# Substitutions in an antibody Fv against a tRNA-binding domain

The starting design is an antibody Fv modelled against the tRNA-binding domain of methionine–tRNA ligase from Haloquadratum walsbyi. Every structure and binding verdict here comes from computation, not experiment.

Target sequence: EFEELDLRVAEIIETEPIEDADKLARIVVDLGIEQRQLVAGIRQLHDLDDLIGETVVIVANLEKAEIFGVESNGMLLAAGADADLLTTREDADPGTSIQ

Starting design: VH: EVQLVESGGGLVQPGGSLRLSCAASGFTFSDYEMNWVRQAPGKGLEWVGEILPKKHGGTTHYAESVKGRFTISRDDSKNSLYLQMNSLKTEDTAVYYCARNGPRESYTAYKYTSFDPWGQGTTVTVSS VL: DIVMTQTPLSLSVTPGQPASISCKSSQSLLHSALLRPLNWVLQKPGQSPQRLIYEISNRDSGVPDRFSGSGSGTDFTLKISRVEAEDVGVYYCMQGLDHPTFGQGTKLEIK

Predicted complex (target, then binder):
């Protein structure tokens, strides 16, 4: 069951609010050998500029989607109602697999 | 039991003002985003606006149709949500519901809206 | 805004027969198996709205298993396997991805 989700460490390298949305942001993450764009619903819960450089965990094997004209290819993981972003204790390298 | 009870509806002339209240019970009100939704006679549901918990800045957002005329506020000490409606128009005639945003278990970084529960509604009629 | 379009807008069903309601969004709502911001709301005659199904397919407590939700992307369906008299009312789909929007509603009647 865990093997069905491809969980990867990533680093946030770009954030941008999506202009026509209240709650959505465009996030670009570094996975080491590639970069990925995703849409996240964290705009009201986090200061987007503060997220740049943070180590996060994404689901990397989801079907692509387009939301408000923005391609989303992945999902950030978070805990609880405050969307506390999952990370690694020692800032593991971008692209590291979670097992 | 989780309950939401709206009050303050009534008849008002165009250009007038009215303040609605929503009394909450059965949950920790200060932890939740709260919303107003309205339903014009014989019509469907229309989102009016939201207010976030104070721990998330107490930020408000509004539907374009009411922006600049309506103000949402909350008083966590009274477990109460308010809607101040100014410069009312006949098209604001509707039943107004308060609703709690309470997404179920989630482990993603996506905060989405799902309303449970809804209040019973209070009727606002704007006519000459 | 994300536009939600329901079909049909009115449905008259013989008791015991199935019913199906379609909801289409103007943009994709299904980002992944883990983000499913599509709800179904029922408003029975003379009552306030109540959530029926959340996250596309999850029934709220007390909702009979003859109700099922499905769909992905832009296309979503609510099915009632055997309609009963208590099922009359107006069914709305609702997306919660950003600020919420609702379908026009589908009125279900017993004939």
């Amino acid at each position: 069951e865990f093997e069905e989700l491809d969980l990867r460490v990533a680093e946030i390298i770009e954030t941008e609010p999506i202009e026509d949305a209240d709650k959505l942001a465009r996030i670009v993450v570094d996975l080491g050998i590639e970069q990925r764009q995703l849409v996240a619903g964290i705009r009201q819960l986090h200061d987007l500029d503060d997220l740049i450089g943070e180590t996060v965990v994404i689901v990397a094997n989801l079907e692509k989607a387009e939301i408000f004209g923005v391609e989303s290819n992945g999902m950030l993981l978070a805990a609880g109602a405050d969307a506390d972003l999952l990370t690694t204790r020692e800032d593991a390298d971008p692209g590291t697999s979670i097992q | 039991e989780v309950q939401l009870v709206e009050s303050g509806g009534g008849l008002v002339q165009p250009g007038g003002s009215l303040r609605l209240s929503c009394a909450a019970s059965g949950f920790t009100f200060s932890d939740y985003e709260m919303n107003w939704v309205r339903q014009a006679p014989g019509k469907g549901l229309e989102w009016v606006g939201e207010i976030l918990p104070k721990k998330h800045g107490g930020t408000t957002h509004y539907a374009e149709s009411v922006k600049g005329r309506f103000t949402i506020s909350r008083d966590d000490s009274k477990n109460s949500l308010y809607l101040q409606m100014n410069s009312l128009k006949t098209e604001d005639t509707a039943v107004y519901y308060c609703a709690r945003n309470g997404p179920r278990e989630s482990y993603t970084a996506y905060k989405y809206t799902s309303f449970d529960p809804w209040g019973q509604g209070t009727t606002v009629t704007v006519s000459s | 805004d994300i536009v939600m379009t329901q079909t049909p807008l009115s449905l008259s069903v013989t008791p015991g027969q199935p019913a199906s309601i379609s909801c289409k969004s103007s943009q994709s709502l299904l980002h992944s198996a883990l983000l499913r911001p599509l709800n179904w709301v029922l408003q029975k005659p003379g009552q306030s709205p109540q959530r029926l199904i959340y996250e596309i397919s999850n029934r709220d407590s007390g909702v009979p298993d003859r109700f099922s939700g499905s769909g992905s992307g832009t296309d979503f369906t609510l099915k009632i396997s055997r309609v009963e008299a208590e099922d009359v009312g107006v069914y709305y789909c609702m997306q919660g991805l950003d600020h919420p929007t609702f379908g026009q509603g589908t009125k279900l009647e017993i004939k």

Numbering is sequential along each chain. Binder residues are marked VH or VL, and unmarked residues are the target's.

CDR-H3 lies along the target, making backbone hydrogen bonds to Leu76 and Ala78. VH Glu33 and VH Glu50 form salt bridges with Lys23, while CDR-H2 meets Gln44, Leu45 and Asp82. VL covers a hydrophobic surface of Leu62, Ile67, Phe68 and Met75. Each trial alters the reference, the best design so far, and is judged against it.

## Trial 1: VH Tyr110 to Phe

VH Tyr110 to Phe, in CDR-H3, is predicted to improve binding and joins the reference. Tyrosine hydrogen-bonds to the Val39 backbone and contacts Val39, Ala40, Gly41 and Met75. Phenylalanine gives up that bond and rests against Leu24, Val39 and Ala40. This largely nonpolar site may not repay the cost of burying a hydroxyl.

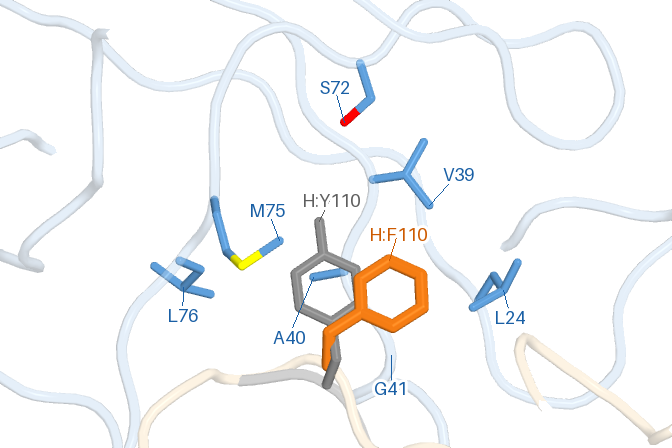
VH Tyr110 (gray) to Phe (orange), with target residues including Leu24, Val39 and Ala40 in blue. Only one of the repeated predictions is pictured each time, with dashes for its possible hydrogen bonds; the description keeps to bonds found in a majority of the models.

## Trial 2: VH Arg104 to Met

Changing VH Arg104 to Met leaves predicted binding about level, so the reference stands. The CDR-H3 arginine only grazes Ala81, and methionine finds no lasting partner, suggesting that neither contributes much.

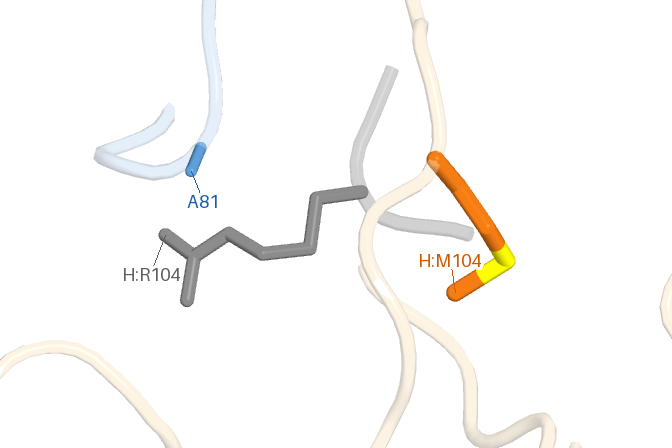
VH Arg104 to Met, with target Ala81.

## Trial 3: VH Ala109 to Leu

VH Ala109 to Leu is predicted to impair binding and is dropped. Alanine sits against Leu76, its backbone hydrogen-bonded to those of Gly41 and Leu76. Leucine instead contacts Ala78, Ala81 and Ala83, and those bonds disappear, along with the one from VH Tyr107 to Ala78. The extra bulk appears to push CDR-H3 out of register.

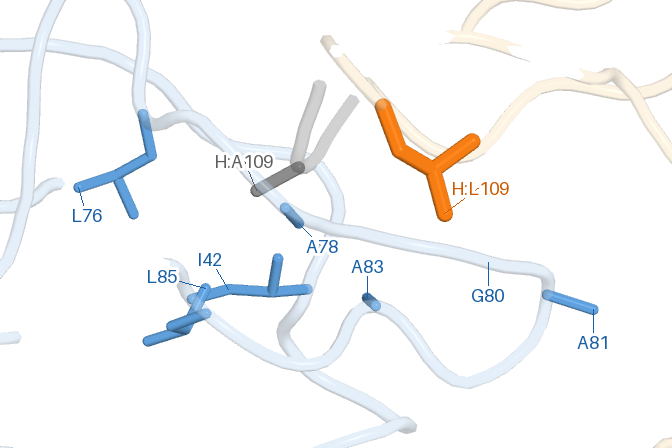
VH Ala109 to Leu, with target Leu76, Ala78, Ala81 and Ala83.

## Trial 4: VH Phe110 to Asp

VH Phe110 to Asp is predicted, with some doubt, to diminish binding, and phenylalanine stays. Aspartate hydrogen-bonds to the Gly41 backbone but loses Leu24 and Val39. A carboxylate is costly to strip of water, which likely counts against it here.

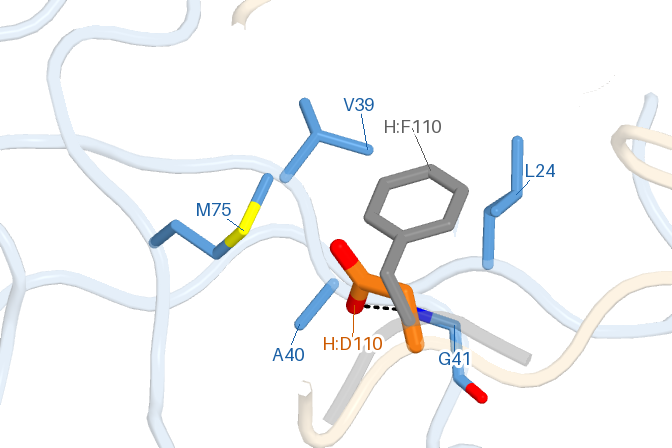
VH Phe110 to Asp, with target Leu24, Val39 and Gly41.

## Trial 5: VH Thr108 to Ser

The prediction for VH Thr108 to Ser is that it probably impairs binding, so it is not kept. Both CDR-H3 side chains touch Met75, but with serine, VL Leu35 loses Met75 and VL Leu97 loses Ile67. Removing the methyl group may loosen packing around the methionine.

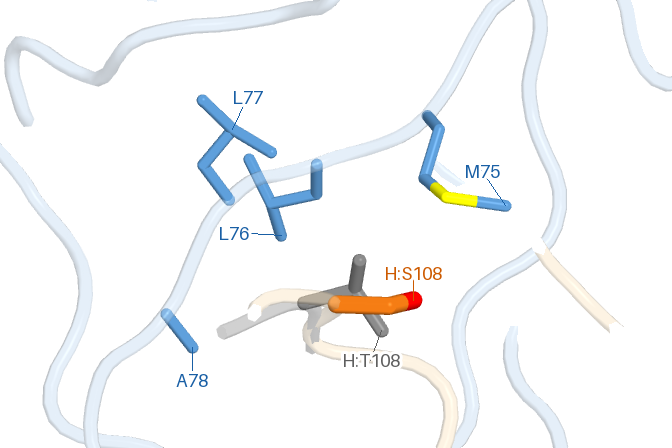
VH Thr108 to Ser, with target Met75 through Ala78.

## Trial 6: VH Phe110 to Leu

Predicted binding hardly moves with VH Phe110 to Leu, and the reference is unchanged. Leucine contacts Ala40 and Gly41 without reaching Leu24 or Val39. Nonpolar character may therefore matter more than the ring or its exact partners.

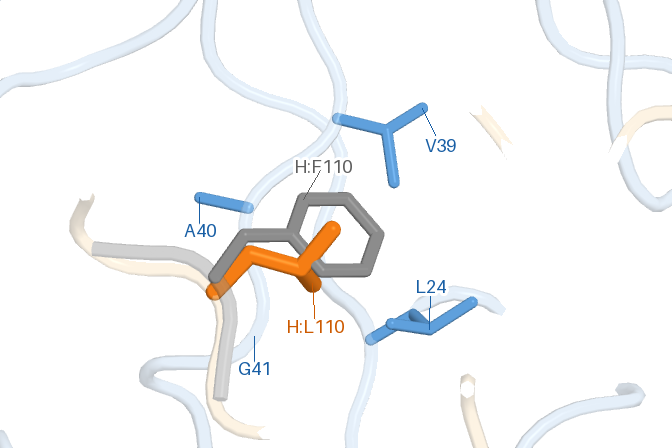
VH Phe110 to Leu, with target Leu24, Val39, Ala40 and Gly41.

## Trial 7: VH Leu52 to Ser

In CDR-H2, VH Leu52 to Ser is predicted to be neutral and is not adopted. Leucine leans on Gln44, whereas serine has no stable contact. That packing seems dispensable, although new contacts from VH Tyr107 to Leu5 and Leu77 could compensate.

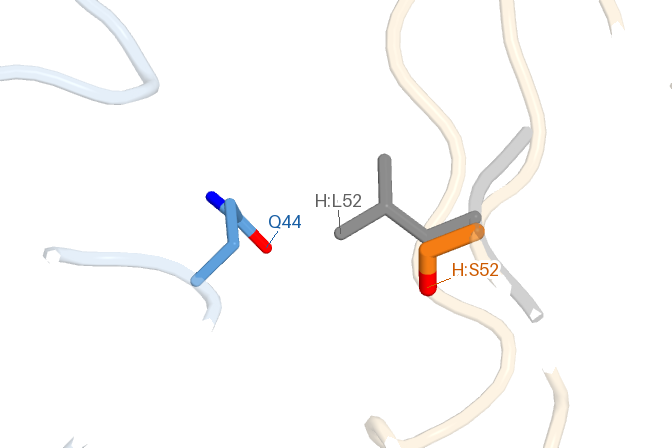
VH Leu52 to Ser, with target Gln44.

## Trial 8: VH Thr108 to Ile

VH Thr108 to Ile is predicted to boost binding greatly and enters the reference. Isoleucine keeps threonine's branched shape and its contact with Met75, but offers a larger, wholly nonpolar surface that plausibly suits methionine better. Elsewhere, VL His31 gains contact with Leu62 and a hydrogen bond to the Glu63 backbone, and VH Lys111 meets Leu45. These shifts may share in the gain.

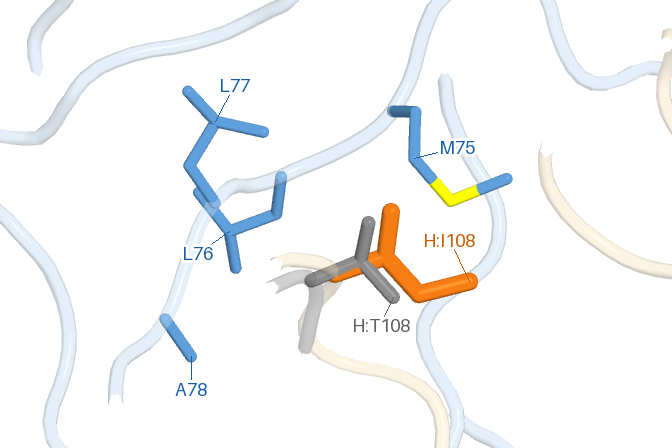
VH Thr108 to Ile, with target Met75 through Ala78.

## Trial 9: VH Phe110 to Tyr

Returning VH Phe110 to Tyr is predicted to diminish binding, so phenylalanine remains. The ring still touches Leu24, Ala40 and Gly41 but loses Val39, and its hydroxyl makes no hydrogen bond to the target. VH Lys111 also loses its backbone bond to Gly41. Again, a polar group seems unwelcome.

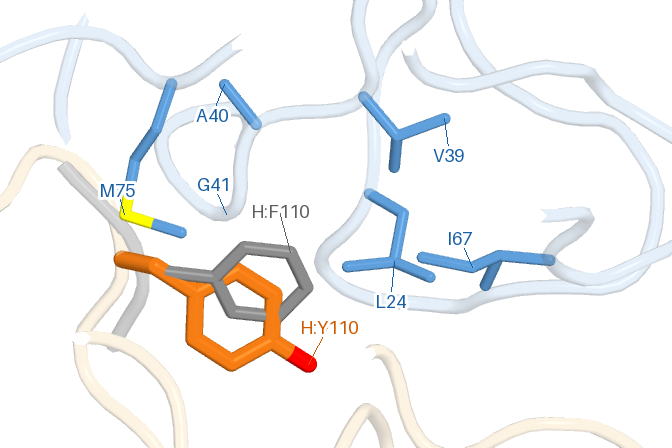
VH Phe110 to Tyr, with target Leu24, Val39, Ala40 and Gly41.

## Trial 10: VH His56 to Ser

VH His56 to Ser, in CDR-H2, is predicted to impair binding and is set aside. Serine preserves the hydrogen bond to Asp82 but not the ring's packing against Leu45 and Asp82. Salt bridges from VH Glu33 to Lys23 and VH Lys55 to Asp82 also vanish. The hydrogen bond alone appears insufficient.

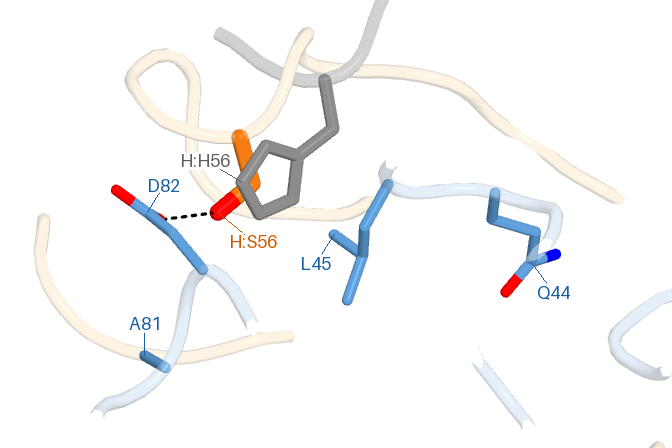
VH His56 to Ser, with target Leu45 and Asp82.

## Trial 11: VL His31 to Tyr

Swapping VL His31 to Tyr is predicted to diminish binding, and the reference holds. This CDR-L1 histidine nestles among Leu62, Ala65, Ser72 and Met75, hydrogen-bonding to Ser72 and the Glu63 backbone. Tyrosine keeps no consistent contact, and VL Leu34 loses Leu62 and Met75. The longer side chain probably does not fit.

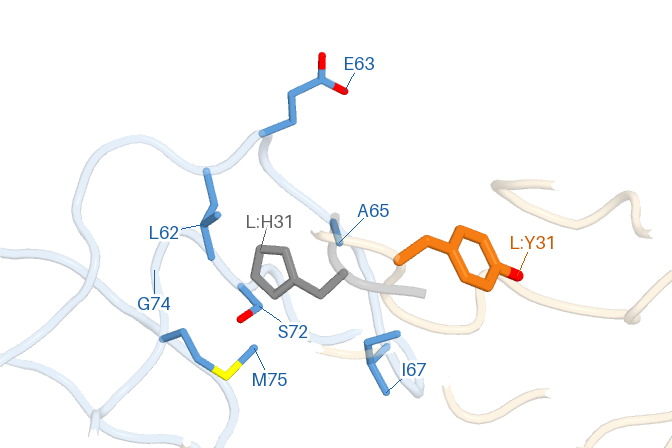
VL His31 to Tyr, with target Leu62, Glu63, Ser72 and Met75.

## Trial 12: VH Ser106 to Thr

VH Ser106 to Thr makes little predicted difference and is not carried forward. Both residues merely brush Ala78 and Gly80, so the methyl added to CDR-H3 seems to have little to engage.

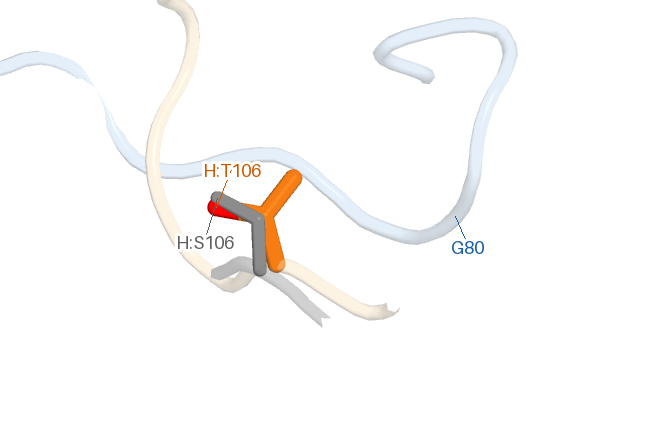
VH Ser106 to Thr, with target Gly80.

## Trial 13: VH His56 to Tyr

With VH His56 to Tyr, binding is predicted to stay much the same, and histidine is retained. Tyrosine reproduces both the packing against Leu45 and Asp82 and the hydrogen bond to Asp82. Set beside serine, this suggests that the site needs a ring's bulk.

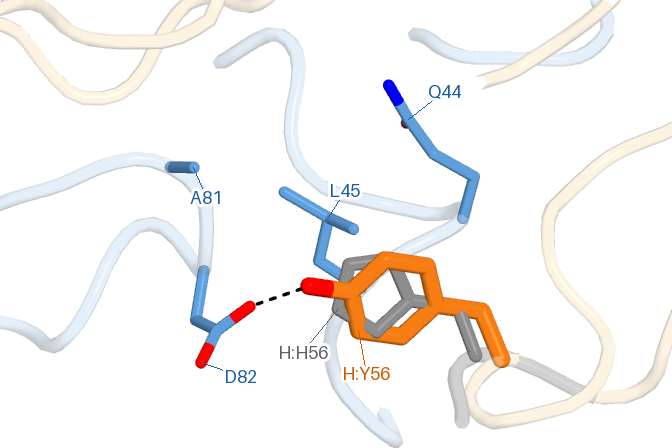
VH His56 to Tyr, with target Leu45 and Asp82.

## Trial 14: VL Leu34 to Val

Shortening VL Leu34 to Val in CDR-L1 is predicted to impair binding, so leucine stays. Valine keeps Leu62 and Met75 but falls short of Val59. Reach apparently matters here as well as hydrophobicity.

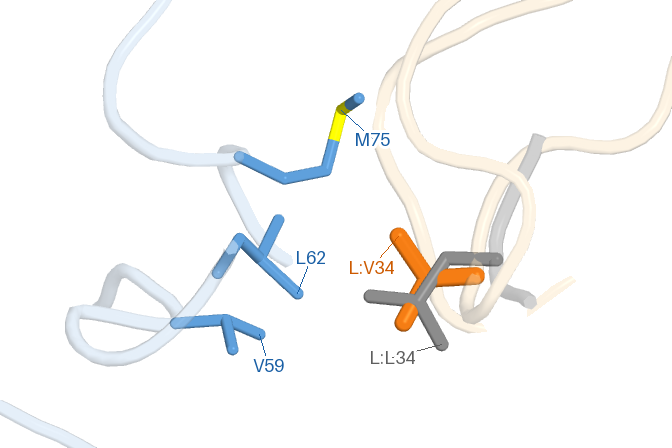
VL Leu34 to Val, with target Val59, Leu62 and Met75.

## Trial 15: VH Lys111 to Glu

VH Lys111 to Glu, in CDR-H3, is predicted to improve binding slightly and becomes part of the reference. Lysine contacts Leu45 and hydrogen-bonds to the Ala81 backbone. Glutamate lies against Lys23 instead, while the backbone bond to Gly41 persists. Negative charge near that lysine may help, although no salt bridge forms between them.

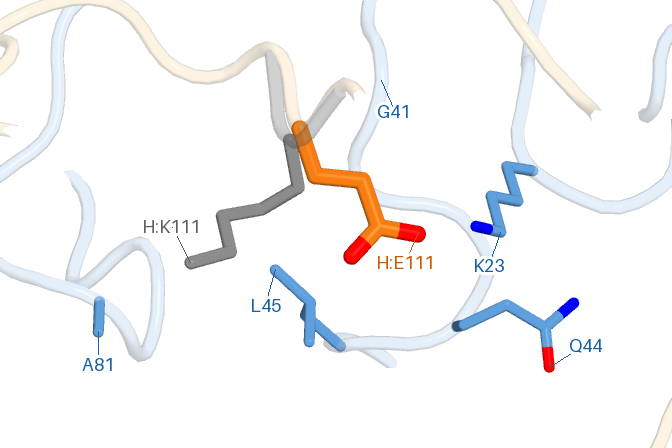
VH Lys111 to Glu, with target Lys23, Gly41, Leu45 and Ala81.

## Trial 16: VH Phe110 to Asp

Repeated on the updated reference, VH Phe110 to Asp is tentatively predicted to diminish binding and is discarded. Phenylalanine now spans Leu24, Val39, Ala40, Gly41, Ile67 and Met75. Aspartate keeps only Ala40 and Gly41, and its hydrogen bond to the Gly41 backbone seems a poor trade for that hydrophobic surface.

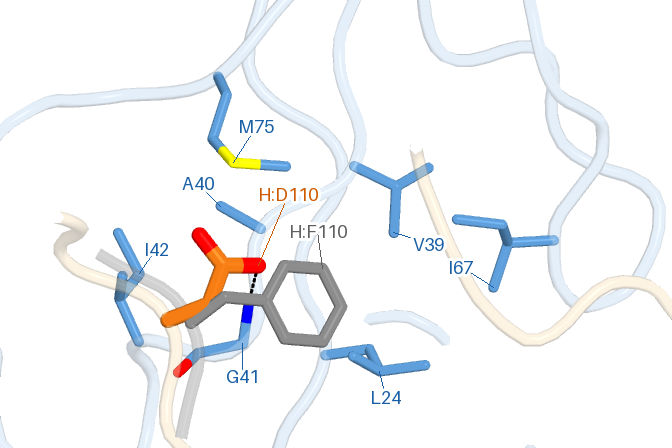
VH Phe110 to Asp, with target Leu24, Val39, Gly41, Ile67 and Met75.

## Trial 17: VL Leu35 to Tyr

VL Leu35 to Tyr is predicted to impair binding and is left out. The CDR-L1 leucine only skims Ile67 and Met75, and tyrosine skims Met75, so direct contacts explain little. The cost may be indirect, since VH Tyr107 loses its backbone bond to Ala78 and VH Phe110 loses Ile67.

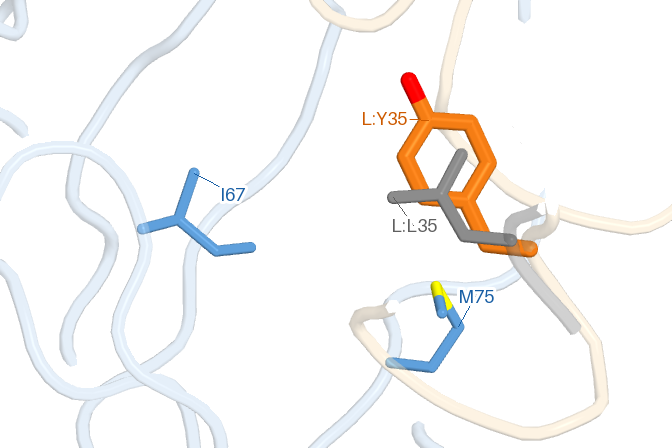
VL Leu35 to Tyr, with target Ile67 and Met75.

## Trial 18: VH Lys55 to Glu

VH Lys55 to Glu leaves predicted binding essentially unchanged, and the reference keeps lysine. A salt bridge from CDR-H2 to Asp82 gives way to like charges close together, which would normally be unfavorable. The pair may be screened by water, or offset by new contacts from VL Gln27 to Ile67 and Phe68.

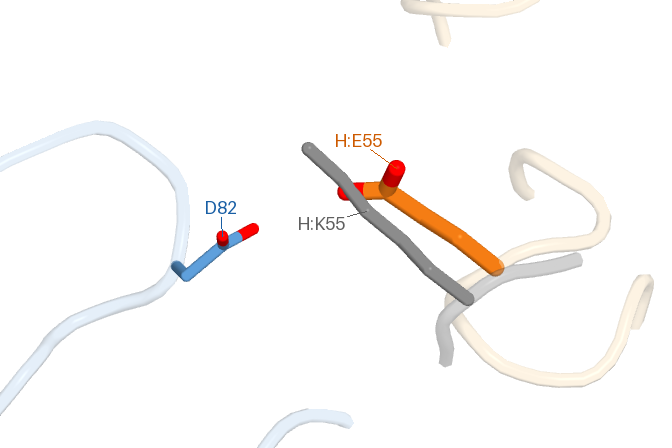
VH Lys55 to Glu, with target Asp82.

## VH Thr108 to Ile, Tyr110 to Phe and Lys111 to Glu together

The best design carries these three substitutions. Together they are predicted to improve binding greatly over the start, with moderate confidence in the modelled interface.

Final design: VH: EVQLVESGGGLVQPGGSLRLSCAASGFTFSDYEMNWVRQAPGKGLEWVGEILPKKHGGTTHYAESVKGRFTISRDDSKNSLYLQMNSLKTEDTAVYYCARNGPRESYIAFEYTSFDPWGQGTTVTVSS VL: DIVMTQTPLSLSVTPGQPASISCKSSQSLLHSALLRPLNWVLQKPGQSPQRLIYEISNRDSGVPDRFSGSGSGTDFTLKISRVEAEDVGVYYCMQGLDHPTFGQGTKLEIK

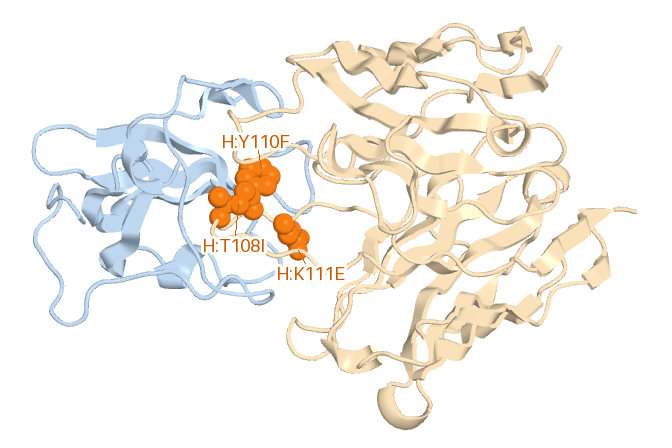
The final complex, with the target pale blue, the binder pale orange and the substituted side chains as orange spheres.

## What the target wants from a binder

The predictions favor nonpolar side chains around Met75 and Val39: isoleucine at VH 108, phenylalanine or leucine at VH 110, and leucine's reach at VL 34. They also favor a small residue at VH 109 that preserves backbone pairing, histidine at VL 31, and a hydrogen-bonding ring at VH 56. Acidic partners for Lys23 look useful, though VH Glu111 adds only a little and VH Glu33 and VH Glu50 are untested.

The substitutions tried at VH 52, 55, 104 and 106 change little. Those the predictions advise against are polar groups at VH 110, serine at VH 56 and probably VH 108, a shorter side chain at VL 34, and extra bulk at VH 109, VL 31 or VL 35.